# Mutating a minibinder against aminoglycoside 6'-N-acetyltransferase

The target is aminoglycoside 6'-N-acetyltransferase.

Target sequence: MELTGDRVLLRPTADGDAEILDRVVREPEVAAWWSPPPTGYQDKLAIVFDGEVIGAIQYGEETDPQFRRAGIDIFLTTRLRGRGLGADAVRTLARWLVRERGHHRLTIDPAAANTSAIRCYGKVGFKPVGVMRAYWHNAHSGAWEDGLLMDLLAHELT

Starting binder sequence: MPDVTVSNGYLTHEGVRFLILGVLPFPSGEVKITVRNEDDPDDLRMFPVMVENEEELKELKKKAVR

Structure prediction before any mutation:
């Protein structure tokens, strides 16, 4: 499965991507919010820009008809900040989740202090729902830190 | 790594019981569990857990009685 955005390509991770993604996730400003996933990267999509793997994105789904929703996680190299690539990646996956997977509501839950991510998701159409106190454990600080629940209804996707 | 116990719509972590508010499974088997401390409604948290089969996932999705 490959998804084409305005600037990025989302594709299944391939052999060799794990080493690149490990370097990206260890960049200081990425590592502030992410740890290397213990299950590796094989269940994630690689974010590709100009032939280069620059990050990873994944989605989770609740398909029970009573509780249907999907959630998105993403990390991206800081070397290419300010170019709309994160928003393009999230929008690309969000469109597929709406159009092909039939979701009416999507969520994303950045750290509440990650103001650049929050602005990025706002460009896609995500809106704040509320602060989740002591939501995630930050291994760097040793503390439980707040998250911001954001959501997007399918008709709000930009 | 997660030191949680889940039963009947509740999650217990370090002796504290939380009401499960939401469950979001990922293809890797990771599940994000959003919870609220039953004795402190302002104490909302998320616990990531790994699930190995559908029976474990079904247990996570059970709703608390009342």
């Amino acid at each position: 499965m490959e998804l084409t955005g305005d600037r990025v390509l989302l594709r299944p991770t391939a052999d060799g991507d794990a080493e690149i993604l490990d370097r990206v996730v260890r960049e200081p400003e990425v590592a502030a919010w992410w740890s290397p996933p213990p299950t590796g990267y094989q269940d994630k999509l690689a974010i590709v820009f100009d032939g280069e793997v620059i990050g990873a994105i994944q989605y989770g789904e609740e398909t029970d008809p009573q509780f249907r929703r999907a959630g998105i996680d993403i990390f991206l190299t800081t070397r290419l900040r300010g170019r709309g690539l994160g928003a393009d990646a999230v929008r690309t996956l969000a469109r597929w989740l709406v159009r092909e997977r039939g979701h009416h509501r999507l969520t994303i839950d950045p750290a509440a202090a990650n103001t650049s991510a929050i602005r990025c998701y706002g460009k896609v159409g995500f809106k704040p729902v509320g602060v989740m106190r002591a939501y995630w454990h930050n291994a760097h600080s040793g503390a439980w830190e707040d998250g911001l629940l954001m959501d997007l209804l399918a008709h709000e996707l930009t | 790594m997660p030191d949680v116990t889940v039963s009947n719509g509740y999650l217990t972590h370090e002796g504290v019981r939380f009401l499960i508010l939401g469950v979001l499974p990922f293809p890797s088997g990771e599940v994000k569990i959003t919870v609220r401390n039953e004795d402190d409604p302002d104490d909302l948290r998320m616990f990531p857990v790994m699930v190995e089969n559908e029976e474990e996932l079904k247990e996570l999705k059970k709703k608390a009685v009342r």

All structures and binding changes described here are computed predictions, not measurements.

## 1. Glu54→Lys

Glu54→Lys, in the binder's helix, is predicted to be equivalent in binding to the starting design, which serves as the baseline. Neither can be placed reliably on the target, so there are no contacts by which to judge the charge reversal. Glu54 stays.

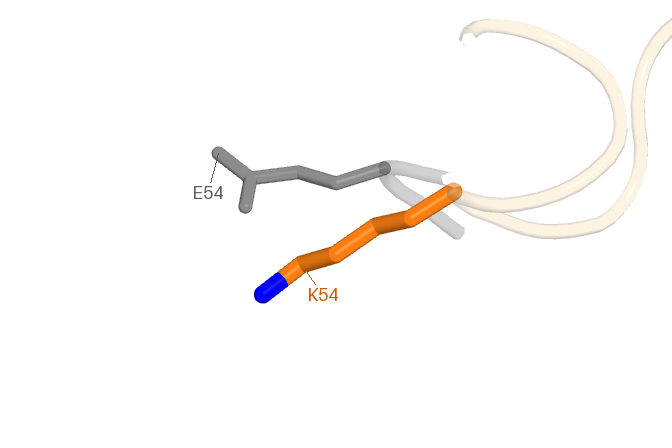
Glu54→Lys, with the old side chain gray and the new one orange; target residues, blue in other close-ups, are too distant to appear. Dashes in these pictures mark polar contacts in a single prediction; the text counts only contacts that most of the models share.

## 2. Leu24→Lys

As a result of Leu24→Lys, predicted affinity decreases. A hydrophobic side chain on the binder's third strand becomes charged, but without a dependable binding geometry before or after, the cause remains open. Leu24 is retained.

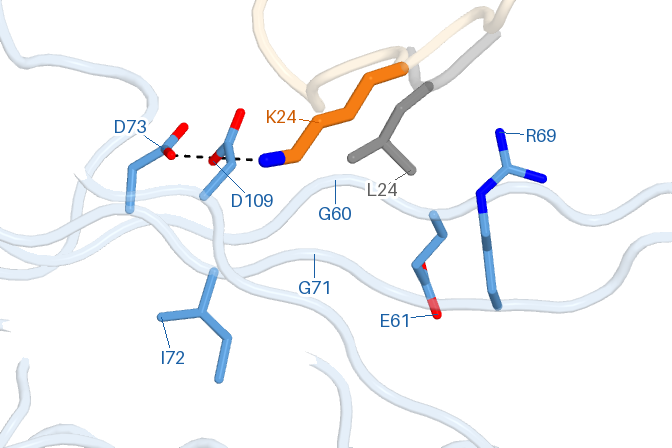
Leu24→Lys, with target residues including Gly60, Glu61, Arg69 and Asp73.

## 3. Phe26→Ile

For Phe26→Ile, the prediction is that binding is down. The third strand gives up an aromatic ring for a smaller, branched side chain. Lost surface may matter, though neither version docks clearly enough to show it. Phe26 remains.

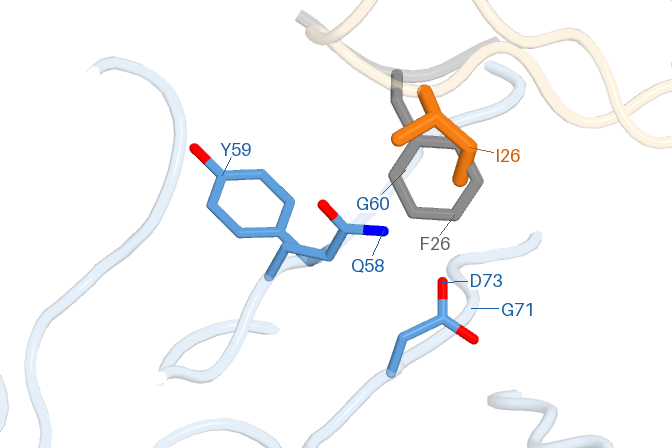
Phe26→Ile, with target Gln58, Tyr59, Gly60, Gly71 and Asp73.

## 4. Lys32→Asp

The Lys32→Asp mutant is expected to bind much as the baseline does. The lysine, on the fourth strand, has no assignable partner, whereas the aspartate lies near target Asp109. Two negative charges repel, which may be why the mutation brings no gain. It is not adopted.

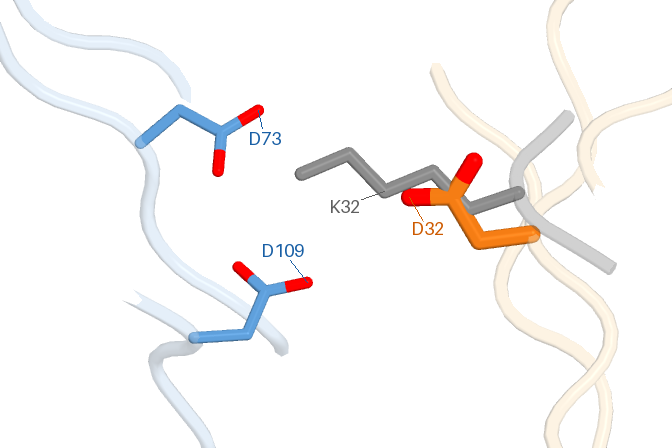
Lys32→Asp, with target Asp73 and Asp109.

## 5. Leu44→Ile

With Leu44→Ile, binding is expected to stay level with the baseline. Unlike the baseline, this mutant has a definable interface: its fifth-strand isoleucine rests against target Met132 and forms a backbone-to-backbone hydrogen bond with target Arg133. Such a bond needs no particular side chain, and the two isomers are similarly hydrophobic, which fits the even result. Leu44 stays.

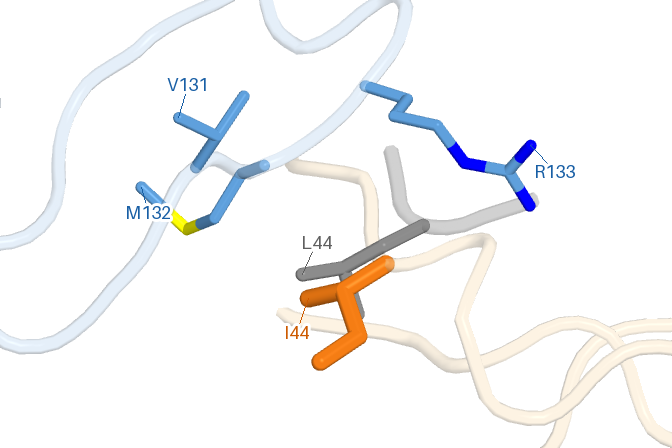
Leu44→Ile, with target Val131, Met132 and Arg133.

## 6. Met50→Gln

Against the baseline, Met50→Gln is predicted to be equivalent. This fifth-strand side chain becomes more polar at similar length, and the binder's placement is uncertain either way. The mutation is set aside.

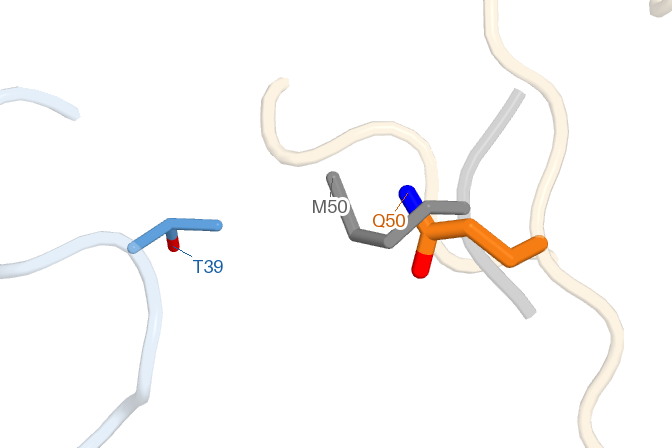
Met50→Gln, with target Thr39.

## 7. Phe26→Tyr

After Phe26→Tyr, computed affinity holds. The phenylalanine's contacts are unresolved, but the tyrosine lies against target Gln58, Tyr59, Gly60 and Asp73 and hydrogen-bonds to Asp73. Taken with the loss for isoleucine, this suggests that the ring matters and the hydroxyl adds little. The baseline keeps Phe26.

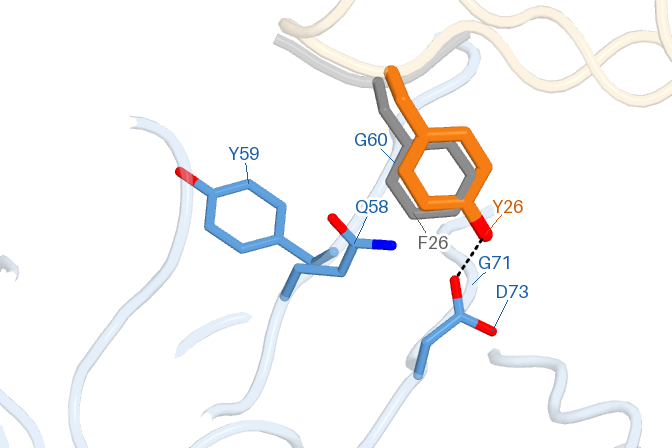
Phe26→Tyr, with target Gln58, Tyr59, Gly60, Gly71 and Asp73.

## 8. Met46→Trp

The call for Met46→Trp is that predicted binding is down. A rigid indole may be harder to accommodate on the fifth strand than flexible methionine, but neither complex is defined well enough to confirm this. Met46 is retained.

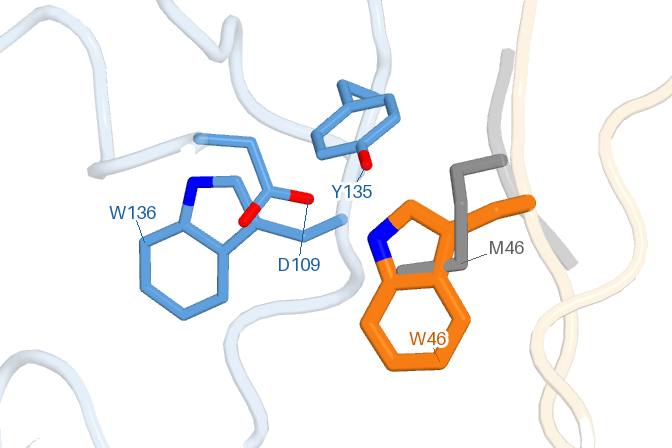
Met46→Trp, with target Asp109, Tyr135 and Trp136.

## 9. Leu24→Trp

The Leu24→Trp mutant is predicted to bind less avidly than the baseline. No trustworthy contacts are available for either. Since lysine and tryptophan both lose ground, the position may prefer a moderately sized hydrophobic residue, and leucine stays.

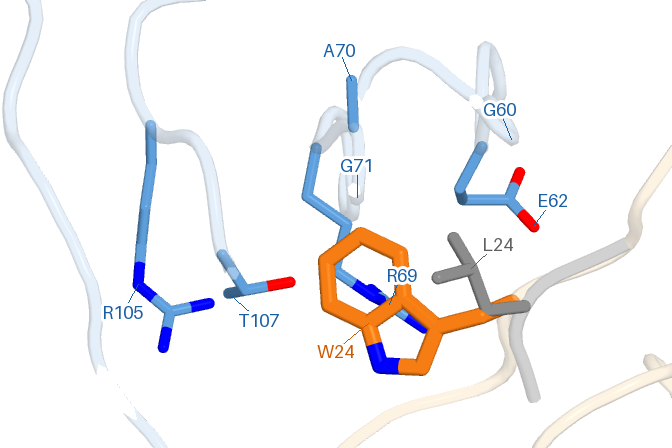
Leu24→Trp, with target residues including Glu62, Arg69, Arg105 and Thr107.

## 10. Pro27→Tyr

Once Pro27→Tyr is introduced, binding is expected to stay level. The loop after the third strand gains an aromatic ring and backbone freedom, yet the binder still finds no settled orientation. Pro27 remains.

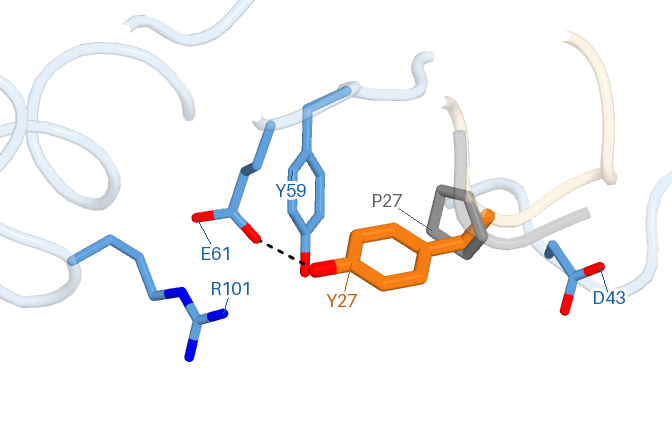
Pro27→Tyr, with target Asp43, Tyr59, Glu61 and Arg101.

## 11. Lys32→Arg

Compared with the baseline, Lys32→Arg gives stronger predicted binding. Where lysine leaves the complex ill defined, arginine forms salt bridges from the fourth strand to target Asp73 and Asp109. Lysine is also positive, so the advantage probably lies in arginine's reach and its broad guanidinium group, which can span neighbouring carboxylates. This mutant becomes the baseline.

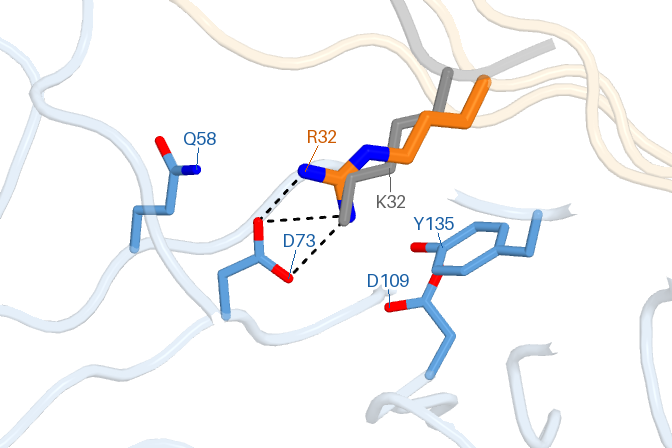
Lys32→Arg, with target Gln58, Asp73, Asp109 and Tyr135.

## 12. Pro25→Asp

As a result of Pro25→Asp, modelled affinity decreases. Pro25, on the third strand, sits against target Glu61, and their backbones share a hydrogen bond. With aspartate the docking becomes unreliable, perhaps because target Glu61 and Glu62 repel the added charge. Proline is kept.

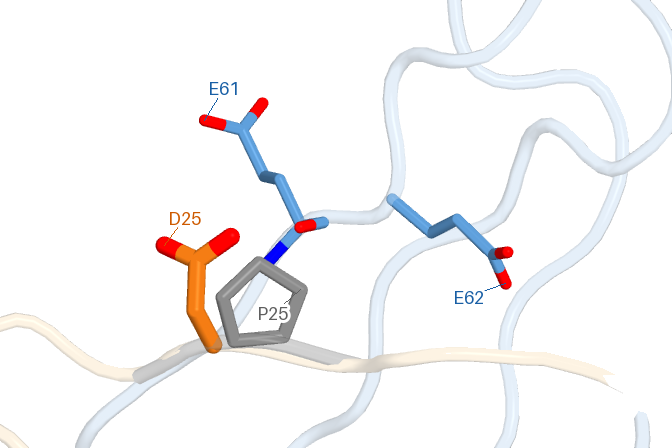
Pro25→Asp, with target Glu61 and Glu62.

## 13. Val23→Tyr

For Val23→Tyr, predicted binding is sharply up. The third-strand valine only grazes target Glu62 and Arg69, whereas tyrosine lies against Glu62. Binder Pro25 also shifts its packing from target Glu61 to Glu62. The two rings may together make a closer fit around that glutamate's side chain. Tyr23 joins Arg32 in the baseline.

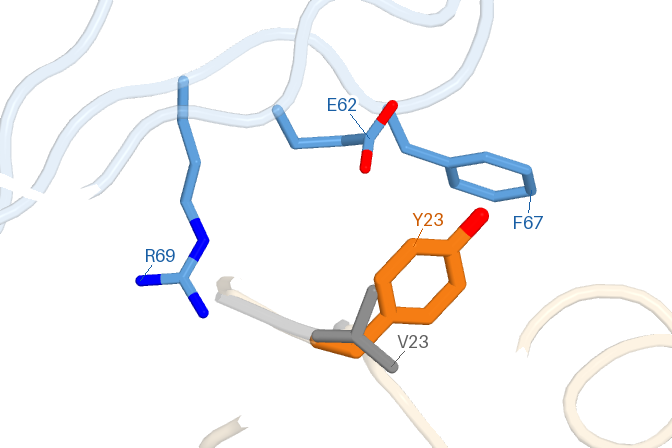
Val23→Tyr, with target Glu62, Phe67 and Arg69.

## 14. Pro25→Ala

The Pro25→Ala mutant is expected to bind far less avidly than the baseline. The backbone hydrogen bond to target Glu61 survives, but neither position 25 nor binder Tyr23 now packs against target Glu62. Alanine is uncharged, so the losses with both alanine and aspartate point to the proline ring itself, which may supply contact surface and hold the strand in shape. Pro25 stays.

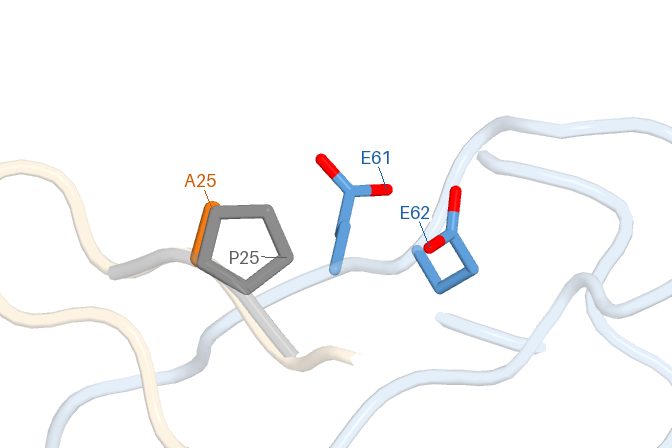
Pro25→Ala, with target Glu61 and Glu62.

## 15. Ser28→His

With Ser28→His, binding is expected to remain level with the baseline. From a binder loop, serine just brushes target Thr39 and Asp43; histidine presses against both and hydrogen-bonds to the aspartate. The cost of stripping water from these polar groups may cancel the benefit. The mutation is not carried forward.

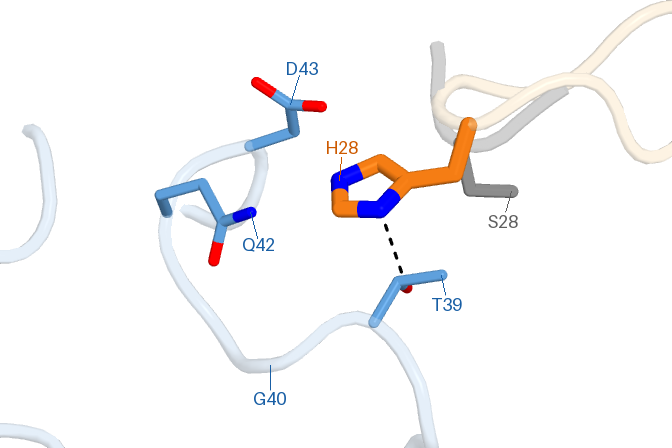
Ser28→His, with target Thr39, Gly40, Gln42 and Asp43.

## 16. Asp43→Tyr

Against the baseline, Asp43→Tyr in the binder gives far weaker predicted binding. This loop residue trades a salt bridge with target Arg133 for packing against it. Binder Asp40 takes up a bridge to Arg133, but binder Arg45 loses both its packing and its like-charge proximity to that arginine, and binder Met46 no longer packs against target Met132. The substitute bridge apparently cannot offset a disturbed fifth strand. The binder keeps Asp43.

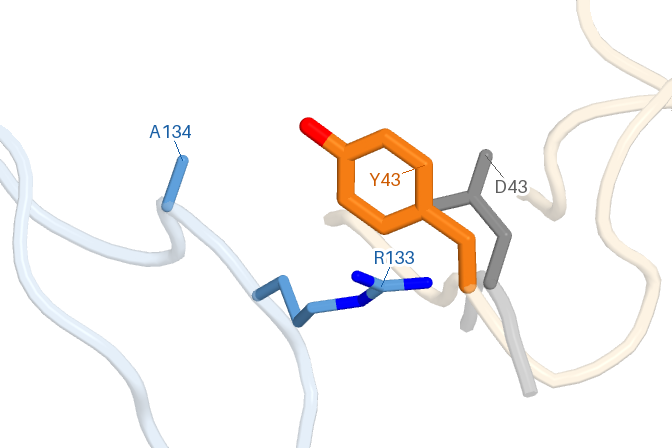
Binder Asp43→Tyr, with target Arg133 and Ala134.

## 17. Arg45→Leu

As a result of Arg45→Leu, predicted affinity decreases steeply. Arg45, on the fifth strand, lies against target Arg133 despite their shared charge. Leucine removes that apparent repulsion, yet the binder can no longer be placed with confidence. Arginines can stack, particularly with a carboxylate nearby, so the original contact may be favorable. Arg45 is retained.

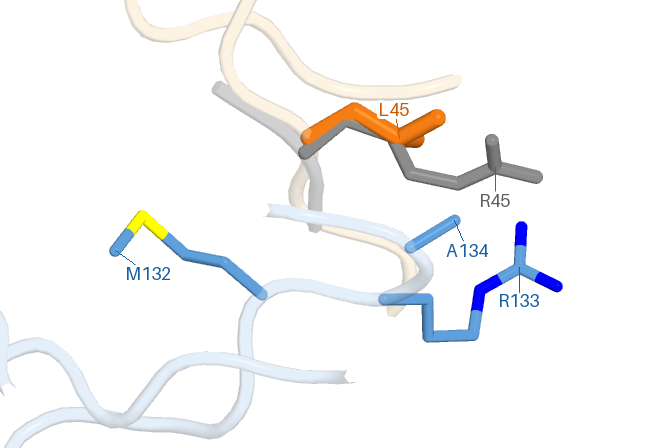
Arg45→Leu, with target Met132, Arg133 and Ala134.

## 18. Met46→Tyr

The call for Met46→Tyr is that computed binding is far down. Methionine nestles against target Met132 and Tyr135, while tyrosine leaves no well-defined complex. As with tryptophan, a rigid aromatic ring seems ill suited to a spot that a pliable chain can fit. Met46 stays.

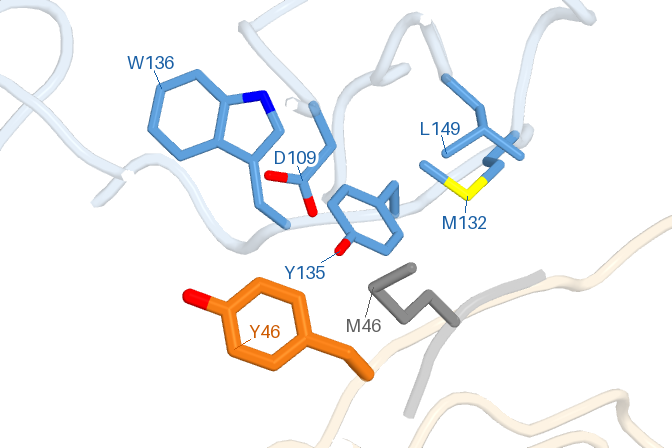
Met46→Tyr, with target Asp109, Met132, Tyr135, Trp136 and Leu149.

## 19. Gly22→Glu

The Gly22→Glu mutant is predicted to bind more avidly than the baseline. Glycine makes no consistent contact from the third strand, but glutamate lies along target Arg69 and forms salt bridges with it and target Arg105. The gain plausibly comes from giving this basic patch an acidic partner. The mutation is adopted.

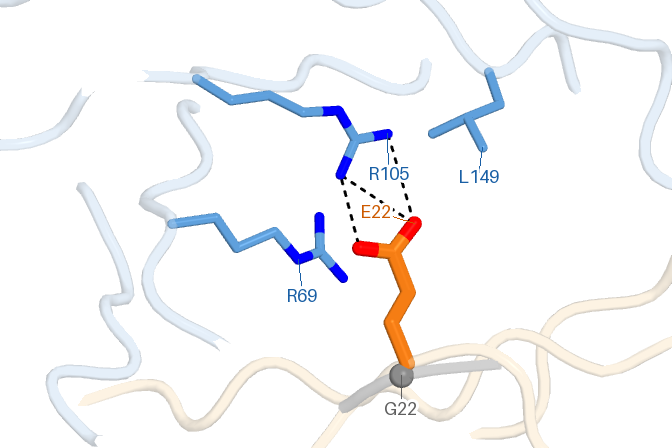
Gly22→Glu, with target Arg69, Arg105 and Leu149.

## The resulting design and what the target wants

The best design carries Gly22→Glu, Val23→Tyr and Lys32→Arg. It is predicted to bind far better than the starting design, through a confidently modelled interface.

Final binder sequence: MPDVTVSNGYLTHEGVRFLILEYLPFPSGEVRITVRNEDDPDDLRMFPVMVENEEELKELKKKAVR

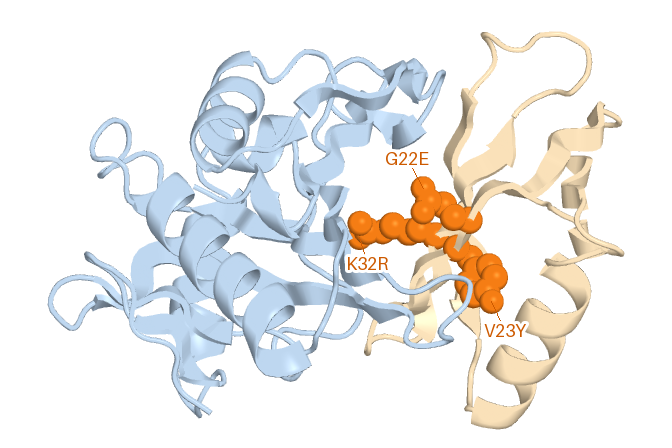
The whole final complex, with the target pale blue, the binder pale orange and the side chains that differ from the start as orange spheres.

The predictions favor a binder whose third strand lies closely along the target's strands. This calls for an acidic residue at 22 facing target Arg69 and Arg105, and for tyrosine at 23 and proline at 25 against target Glu62. Leucine at 24 covers target Gly60, Glu61 and Arg69 through Gly71, while an aromatic ring at 26 covers target Gln58 through Gly60. On the fourth strand, arginine at 32 is preferred to lysine or aspartate opposite target Asp73 and Asp109.

A second patch centres on target Met132 and Arg133. Here the predictions favor binder Asp43 for its salt bridge, leucine or isoleucine at 44, arginine at 45 and flexible methionine at 46. Binder Lys61 also pairs with target Glu62, and binder Val65 touches target Phe67, though no mutant tests either.

The changes to avoid, by these predictions, are lysine or tryptophan at 24, loss of the ring at 25 or 26, aromatic bulk at 46, and hydrophobic replacements for the charges at 43 and 45. Extra hydrogen bonds from 26 or 28 bring no computed benefit; the gains accompany closer packing on target Glu62 and charged side chains that reach pairs of oppositely charged target residues.